The target is a helix-turn-helix transcriptional regulator from Eubacteriales, possibly a single domain of it.

Target sequence: MDELQPFITLEKTVHIFRLLAENMNYFPDYDKDTEDTLALTTMIGYVQKNYPHKIMLKDISSSGNCCKTKCTSLFQKYLNTSPMVYLNRYRLEKSVFLLQNTTMSVTEIAYTCGFSNSSYFCELFHKYYNTTPGKFRSSNR

Starting nanobody (VHH), numbered sequentially rather than by an antibody scheme: QVQLVESGGGLVQPGRSLRLSCAASGYLFRLFTPAWYRQAPGKQRELVASITVLGETEYADSVKGRFTISRDNGKNTVYLQMNSLKPEDTAVYYCNVIFLGYWGQGTQVTVSS

Every structure and every verdict on binding here comes from computation, not from experiment.

## Step 1: F32W + T52N

In the starting nanobody, F32 of CDR1 rests against the target's L79, and T52 of CDR2 against its Q48. The double mutation is predicted to boost binding and becomes the parent. W32 and N52 keep those contacts, and N52 adds a hydrogen bond to the target's Y90. The longer reach of the amide may explain the gain, but contacts also shift elsewhere and neither mutation is tested alone.

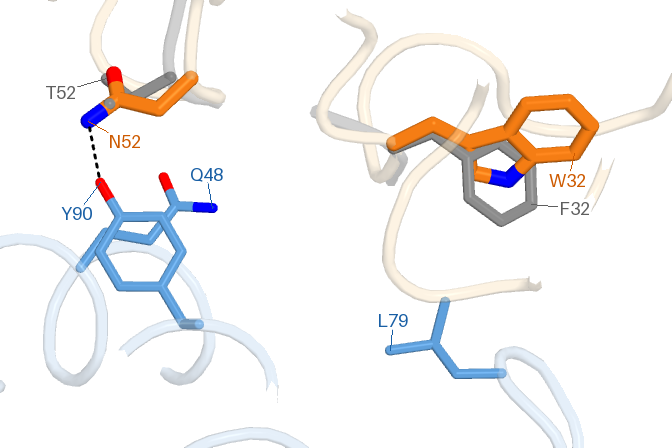
T52N and F32W beside the target's Q48, L79 and Y90, with old side chains gray, new ones orange and target residues blue. The close-ups each come from a single predicted structure, whose polar contacts are dashed; only those that persist from model to model count as bonds in the text.

## Step 2: L54R + E58Y

Both positions lie in CDR2: L54 leans on the target's G45 and K49, while E58 forms a salt bridge with its K94 and touches F97. The variant ranks far worse and is dropped. It has no reliably modelled binding pose, so no new contacts can be read. Plausibly, arginine is unwelcome beside the positive K49, and tyrosine cannot replace the charge pairing.

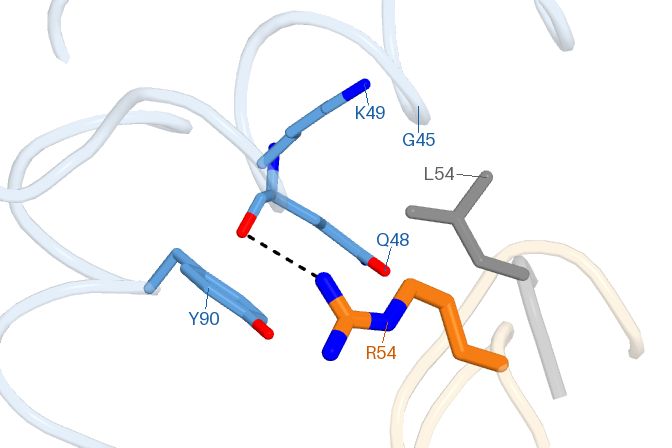
L54R with the target's G45, Q48, K49 and Y90.

## Step 3: E58I + I98G

The nanobody's E58 pairs with the target's K94, and I98 of CDR3 lies against the target's E93. The calculation strongly disfavors this combination, and the parent stands. I58 still touches K94 and F97 but has no charge to offer, while G98 makes no lasting contact. Framework residue L47 also loses its links to the target's V96 and Q100. Removing a salt bridge and a hydrophobic side chain together probably loosens the fit.

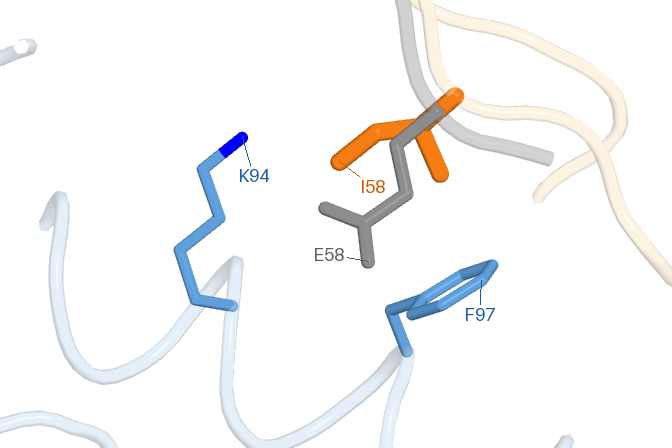
E58I next to the target's K94 and F97.

## Step 4: T33G + F99I

T33 of CDR1 only grazes the target's Q48, Y86, Y90 and E93. F99 of CDR3 sits against the target's Y86, R89 and Y90, with a backbone hydrogen bond to R89. These mutations are predicted to diminish binding and are not kept. G33 has no stable partner, and I99 meets a different patch: the target's L92, E93, Y128 and Y129. The move suggests an altered pose, which either mutation could cause.

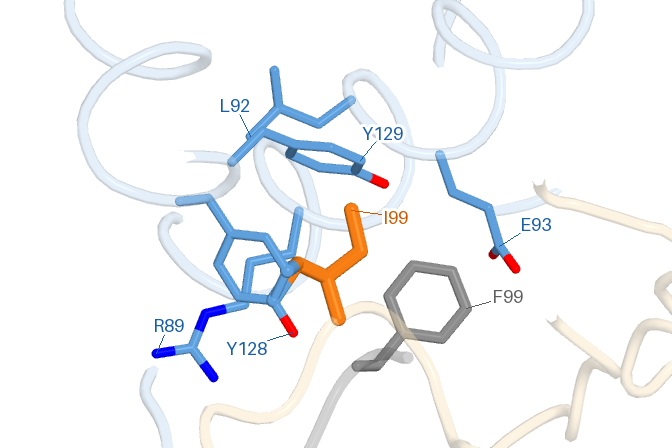
F99I, with the old binder overlaid on the new pose, near the target's R89, L92, E93, Y128 and Y129.

## Step 5: N52S + L54I

In CDR2, N52 touches the target's Q48 and hydrogen-bonds to its Y90, while L54 covers the target's G45 and K49. The pair ranks far worse and is discarded. S52 merely brushes Q48, and I54 has no persistent contact. Serine is probably too short for the bond to Y90, and isoleucine, which branches nearer the backbone than leucine, may fit poorly against the helix.

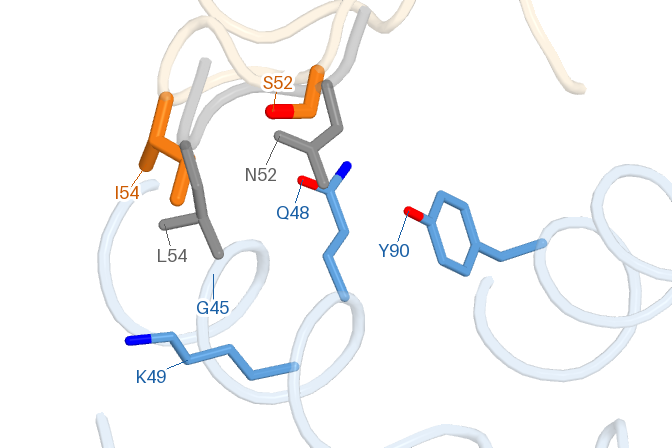
N52S and L54I with the target's G45, Q48, K49 and Y90.

## Step 6: N52S + I98M

Serine again replaces the nanobody's N52, which bonds to the target's Y90, now alongside a mutation of I98, which contacts the target's E93. The calculation disfavors the result, so the parent is unchanged. M98 reaches both Y90 and E93, but S52 only skims Q48 and Y90. The missing hydrogen bond, common to both serine variants, is a likely contributor.

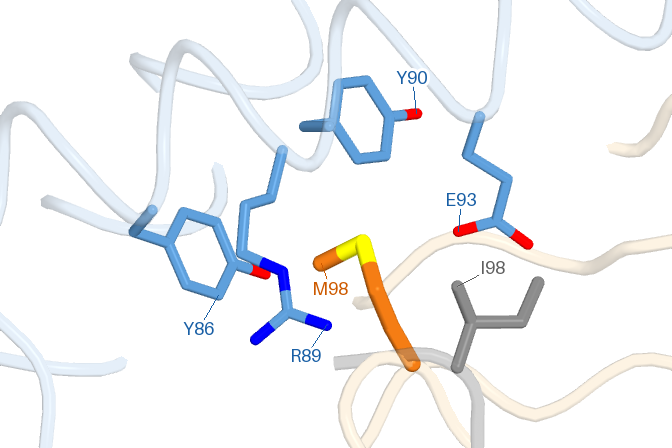
I98M, with the old binder overlaid on the new pose, among the target's Y86, R89, Y90 and E93.

## Step 7: W32Y + T33S

Within CDR1, W32 contacts the target's L79, and T33 has only glancing contact with its Q48, Y86, Y90 and E93. This variant ranks better and is carried forward as the parent. Y32 has no consistent partner, but S33 hydrogen-bonds to Q48, and the neighboring L31 regains contacts with the target's L40 and Y78 that were lost in step 1. Smaller side chains may let the loop settle closer, though the credit cannot be divided.

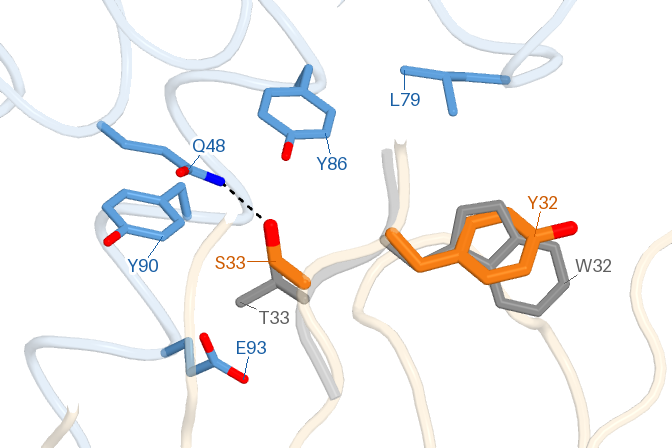
T33S and W32Y near the target's Q48, L79, Y86, Y90 and E93.

## Step 8: L31P + E58D

The nanobody's L31 nestles among the target's L40, T41, I44 and Y78, and its E58 engages the target's K94 and F97. Predicted binding is greatly diminished, and the parent is retained. D58 preserves both contacts, salt bridge included, whereas P31 touches only L40. Proline is the likelier cause, since its ring restricts the backbone and cannot extend across this largely hydrophobic patch.

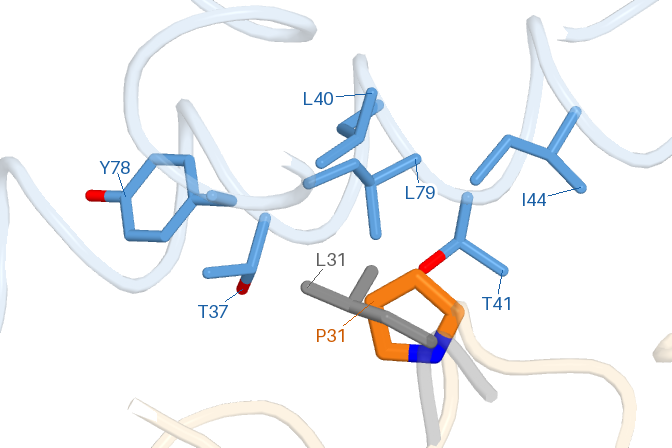
L31P facing the target's T37, L40, T41, I44, Y78 and L79.

## Step 9: V53L + E58M

V53 of CDR2 touches the target's I44 and makes a backbone hydrogen bond to its Q48, while E58 supplies the salt bridge to K94. The variant ranks worse and is set aside. L53 keeps its contacts and adds the target's T41, and M58 lies against K94 and F97 without pairing charges. The nanobody's L31 and L54 both lose contacts, so crowding by the larger leucine may add to the cost of the lost salt bridge.

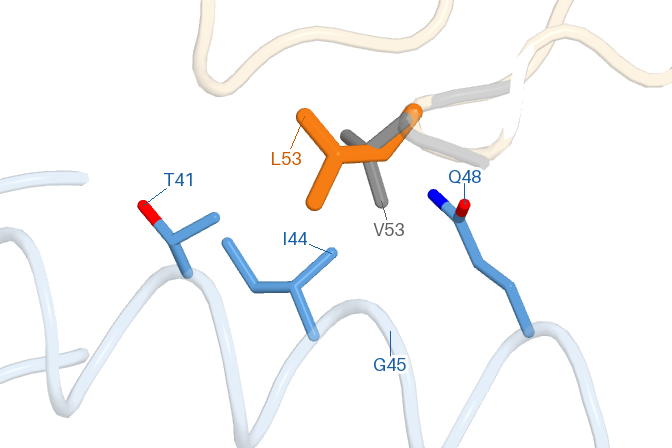
V53L beside the target's T41, I44, G45 and Q48.

## Step 10: R30S + I98G

R30 of CDR1 hydrogen-bonds to the target's T37. In CDR3, I98 now lies against the target's R89, Y90 and E93, with a backbone hydrogen bond to R89. The pair is heavily disfavored by the calculation and goes no further. S30 loses T37, and G98 retains only a faint contact with E93. Both variants with G98 fare badly, suggesting that this position needs a side chain, although each carries a second mutation.

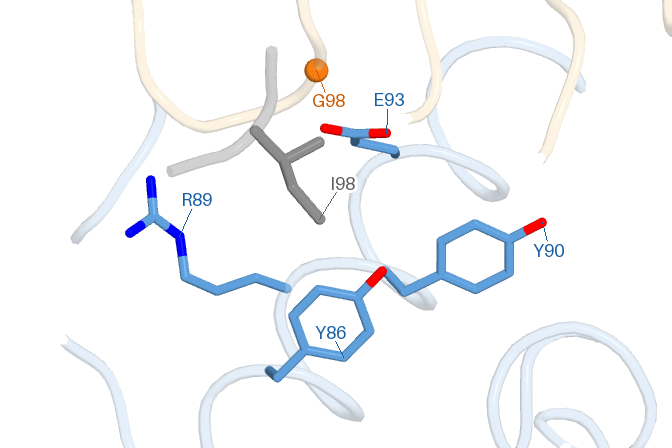
I98G with the target's Y86, R89, Y90 and E93.

## Step 11: L54N + E58D

The nanobody's L54 rests on the target's G45 and K49, and its E58 on K94 and F97. The mutations are predicted to diminish binding, leaving the parent in place. D58 again holds the salt bridge, while N54 only grazes the target's G45 and Q48. A polar amide is probably a poor cover for the flat spot that glycine leaves on a helix, though a cost from the shorter acid cannot be excluded.

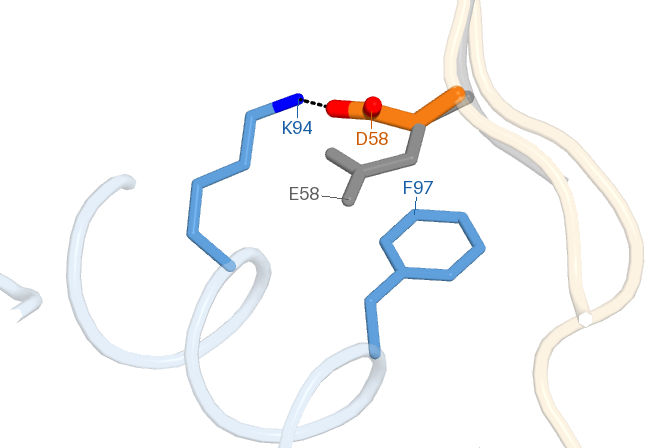
E58D next to the target's K94 and F97.

## Step 12: I98V + F99I

In CDR3, I98 contacts the target's R89, Y90 and E93, and F99 contacts its Y86. The variant ranks about level with the parent and does not replace it. V98 keeps the backbone hydrogen bond to R89 and touches Y86 and R89, while I99 meets the target's L79 and Y86. Branched hydrophobic side chains seem adequate here, so F99I need not have caused the decline in step 4.

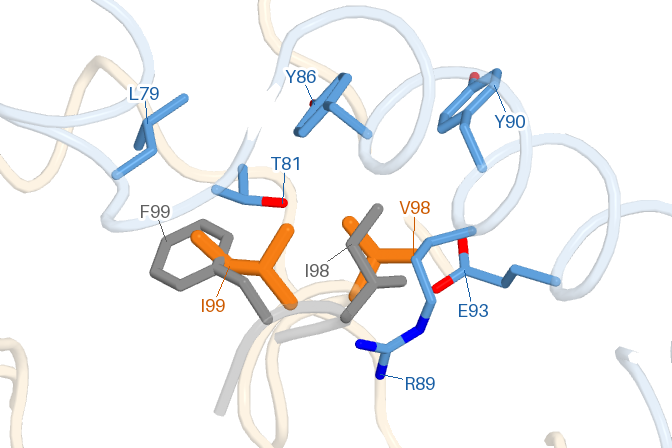
I98V and F99I near the target's L79, T81, Y86, R89, Y90 and E93.

## Step 13: L54D + Y59R

L54 of CDR2 covers the target's G45 and K49, and Y59 hydrogen-bonds through its backbone to the target's N101. The result ranks far worse and is not adopted. D54 finds no lasting partner, even with K49 nearby, and R59 only brushes the target's F97. Both Y59's bond to N101 and that of framework residue D61 disappear. Position 54 appears to need nonpolar contact more than a complementary charge.

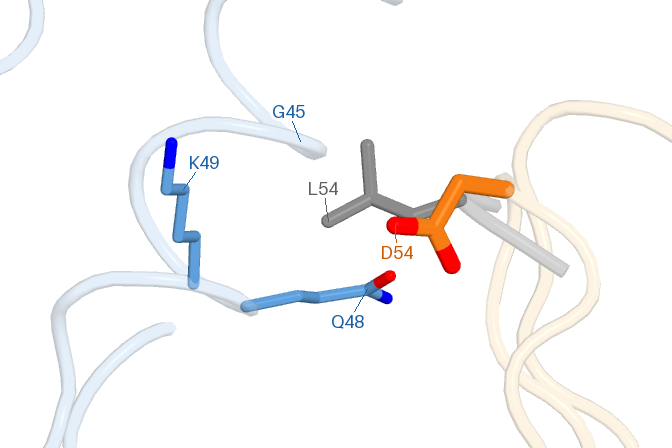
L54D with the target's G45, Q48 and K49.

## Step 14: Y27E + Y59G

Y27 of CDR1 makes marginal contact with the target's Y78, while the backbone of Y59 bonds to the target's N101. The calculation disfavors the pair, and the parent stays. E27 has no stable contact and G59 keeps the backbone bond, but the nanobody's D61 loses its own bond to N101. The ring of Y59 may support this stretch of chain, although the direct contacts explain little.

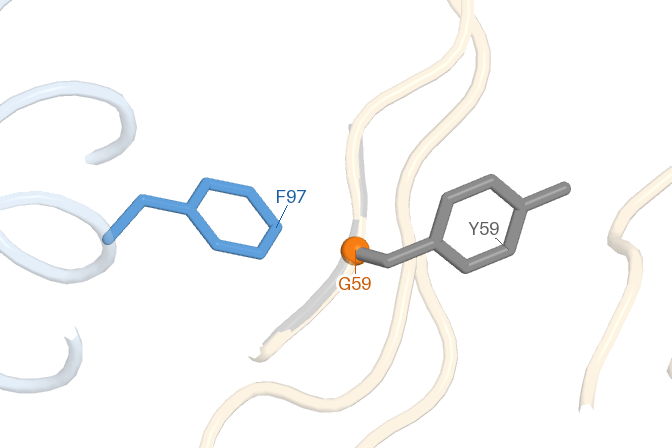
Y59G near the target's F97.

## Step 15: Y27G + G101D

The nanobody's Y27 only skims the target's Y78, and G101 of CDR3 has no regular contact. Together the mutations are predicted to boost binding, and they enter the parent. G27 makes no lasting contact, while D101 forms a salt bridge with the target's R89. That charge pair is an appealing explanation, but removing the tyrosine could also help CDR1 adjust.

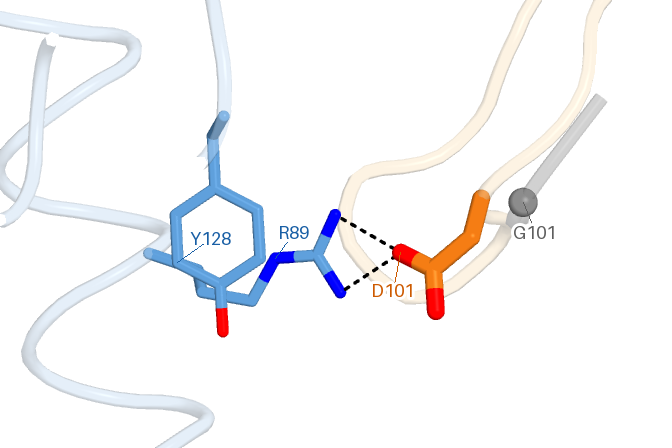
G101D with the target's R89 and Y128.

## Step 16: L28E + D101A

L28 of CDR1 touches the target's T37 and Y78, and D101 pairs with its R89. Predicted binding is essentially unchanged, and the parent is kept. E28 holds on to Y78 alone, and A101 gives up the salt bridge. Unless E28 compensates in a way the contacts do not show, that bridge contributes little, which casts doubt on its role in step 15.

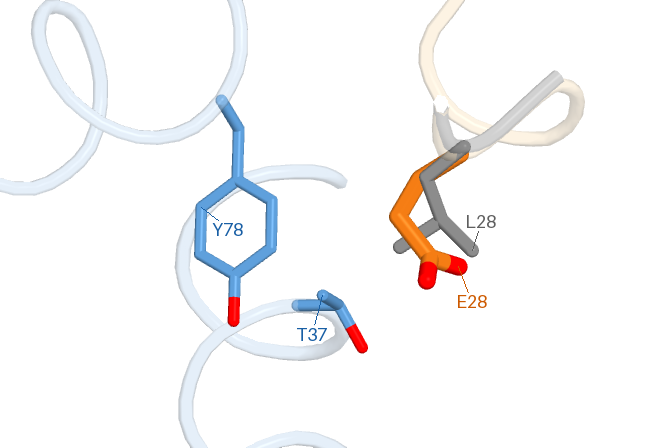
L28E beside the target's T37 and Y78.

## Step 17: L31I + S33G

In CDR1, L31 spans the target's L40, T41, I44 and Y78, and S33 hydrogen-bonds to its Q48. This variant ranks far worse and is rejected. I31 reaches only T41 and Y78, and G33 has no hydroxyl for Q48. Some contacts form elsewhere, but the nanobody's L47 and S50 lose links around the target's V96, F97 and Q100. Weakening two neighboring anchors may shift the whole nanobody.

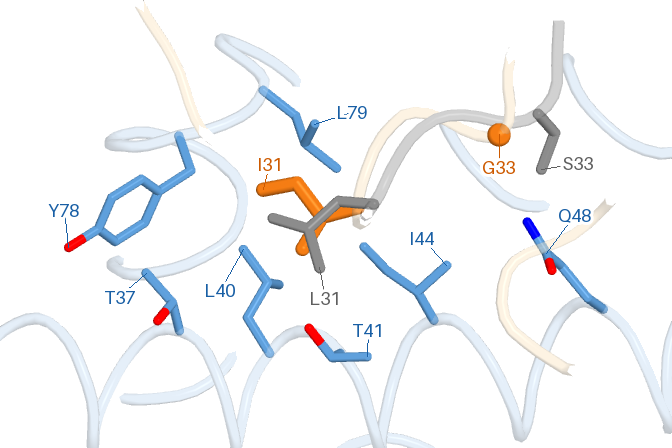
L31I and S33G facing the target's T37, L40, T41, I44, Q48, Y78 and L79.

## Step 18: L31F + S33T

The same two residues change: L31, set among the target's L40, T41, I44 and Y78, and S33, bonded to its Q48. The pair is disfavored by the calculation, and the parent remains. F31 keeps all of leucine's partners and adds the target's T37, but T33 only grazes Q48, Y86 and E93. The wider contact apparently does not offset the lost hydrogen bond, or the ring itself fits less comfortably.

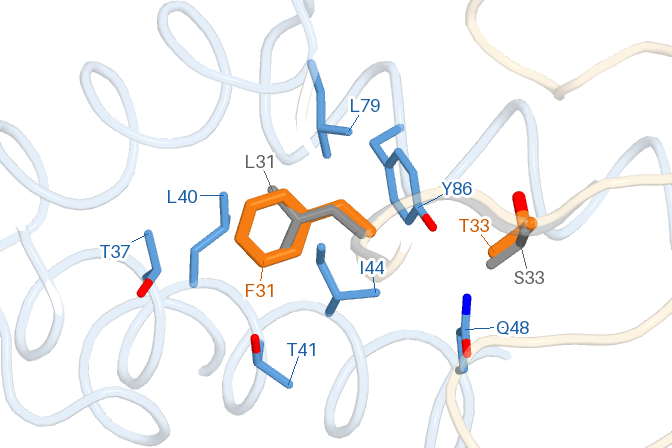
L31F and S33T near the target's T37, L40, T41, I44, Q48, L79 and Y86.

## The resulting design

The best design is the parent from step 15, which differs from the start by Y27G + F32Y + T33S + T52N + G101D. It ranks far better than the starting nanobody, and its interface is modelled with confidence.

Final sequence: QVQLVESGGGLVQPGRSLRLSCAASGGLFRLYSPAWYRQAPGKQRELVASINVLGETEYADSVKGRFTISRDNGKNTVYLQMNSLKPEDTAVYYCNVIFLDYWGQGTQVTVSS

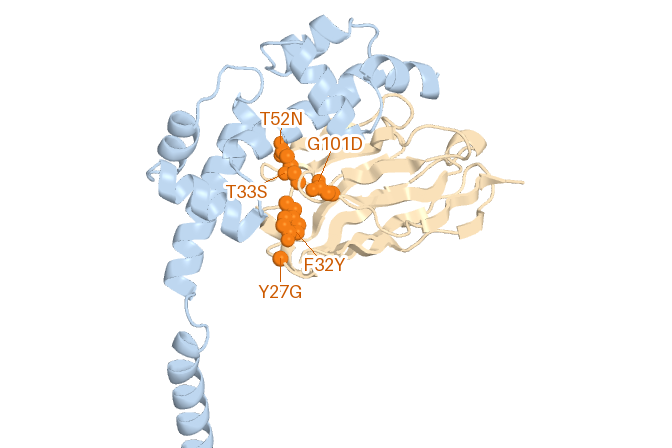
The whole final complex, with the target pale blue, the binder pale orange and side chains that differ from the start as orange spheres.

## What the predictions favor

Because mutations come in pairs, these preferences are inferences. Against the target's L40, T41, I44 and Y78, the predictions favor leucine at nanobody position 31, and they favor it again at 54, over the target's G45 and K49. Between these sites, V53 meets I44. Variants with isoleucine at 31 or 54, proline or phenylalanine at 31, or a polar or charged residue at 54 all rank worse.

Polar partners of the right length also appear important: serine at 33 for the target's Q48, asparagine at 52 for its Y90, and an acid at 58, preferably the original glutamate, for its K94. Around the target's Y86, R89 and Y90, position 98 suits isoleucine or valine. The best design also retains R30 at the target's T37, L47 at its V96, F97 and Q100, and Y59 and D61 at its N101.

Positions 28, 99 and 101 look more tolerant, and the salt bridge to R89 may be optional. The calculations argue against glycine at 33, 59 or 98, serine at 52 and uncharged residues at 58.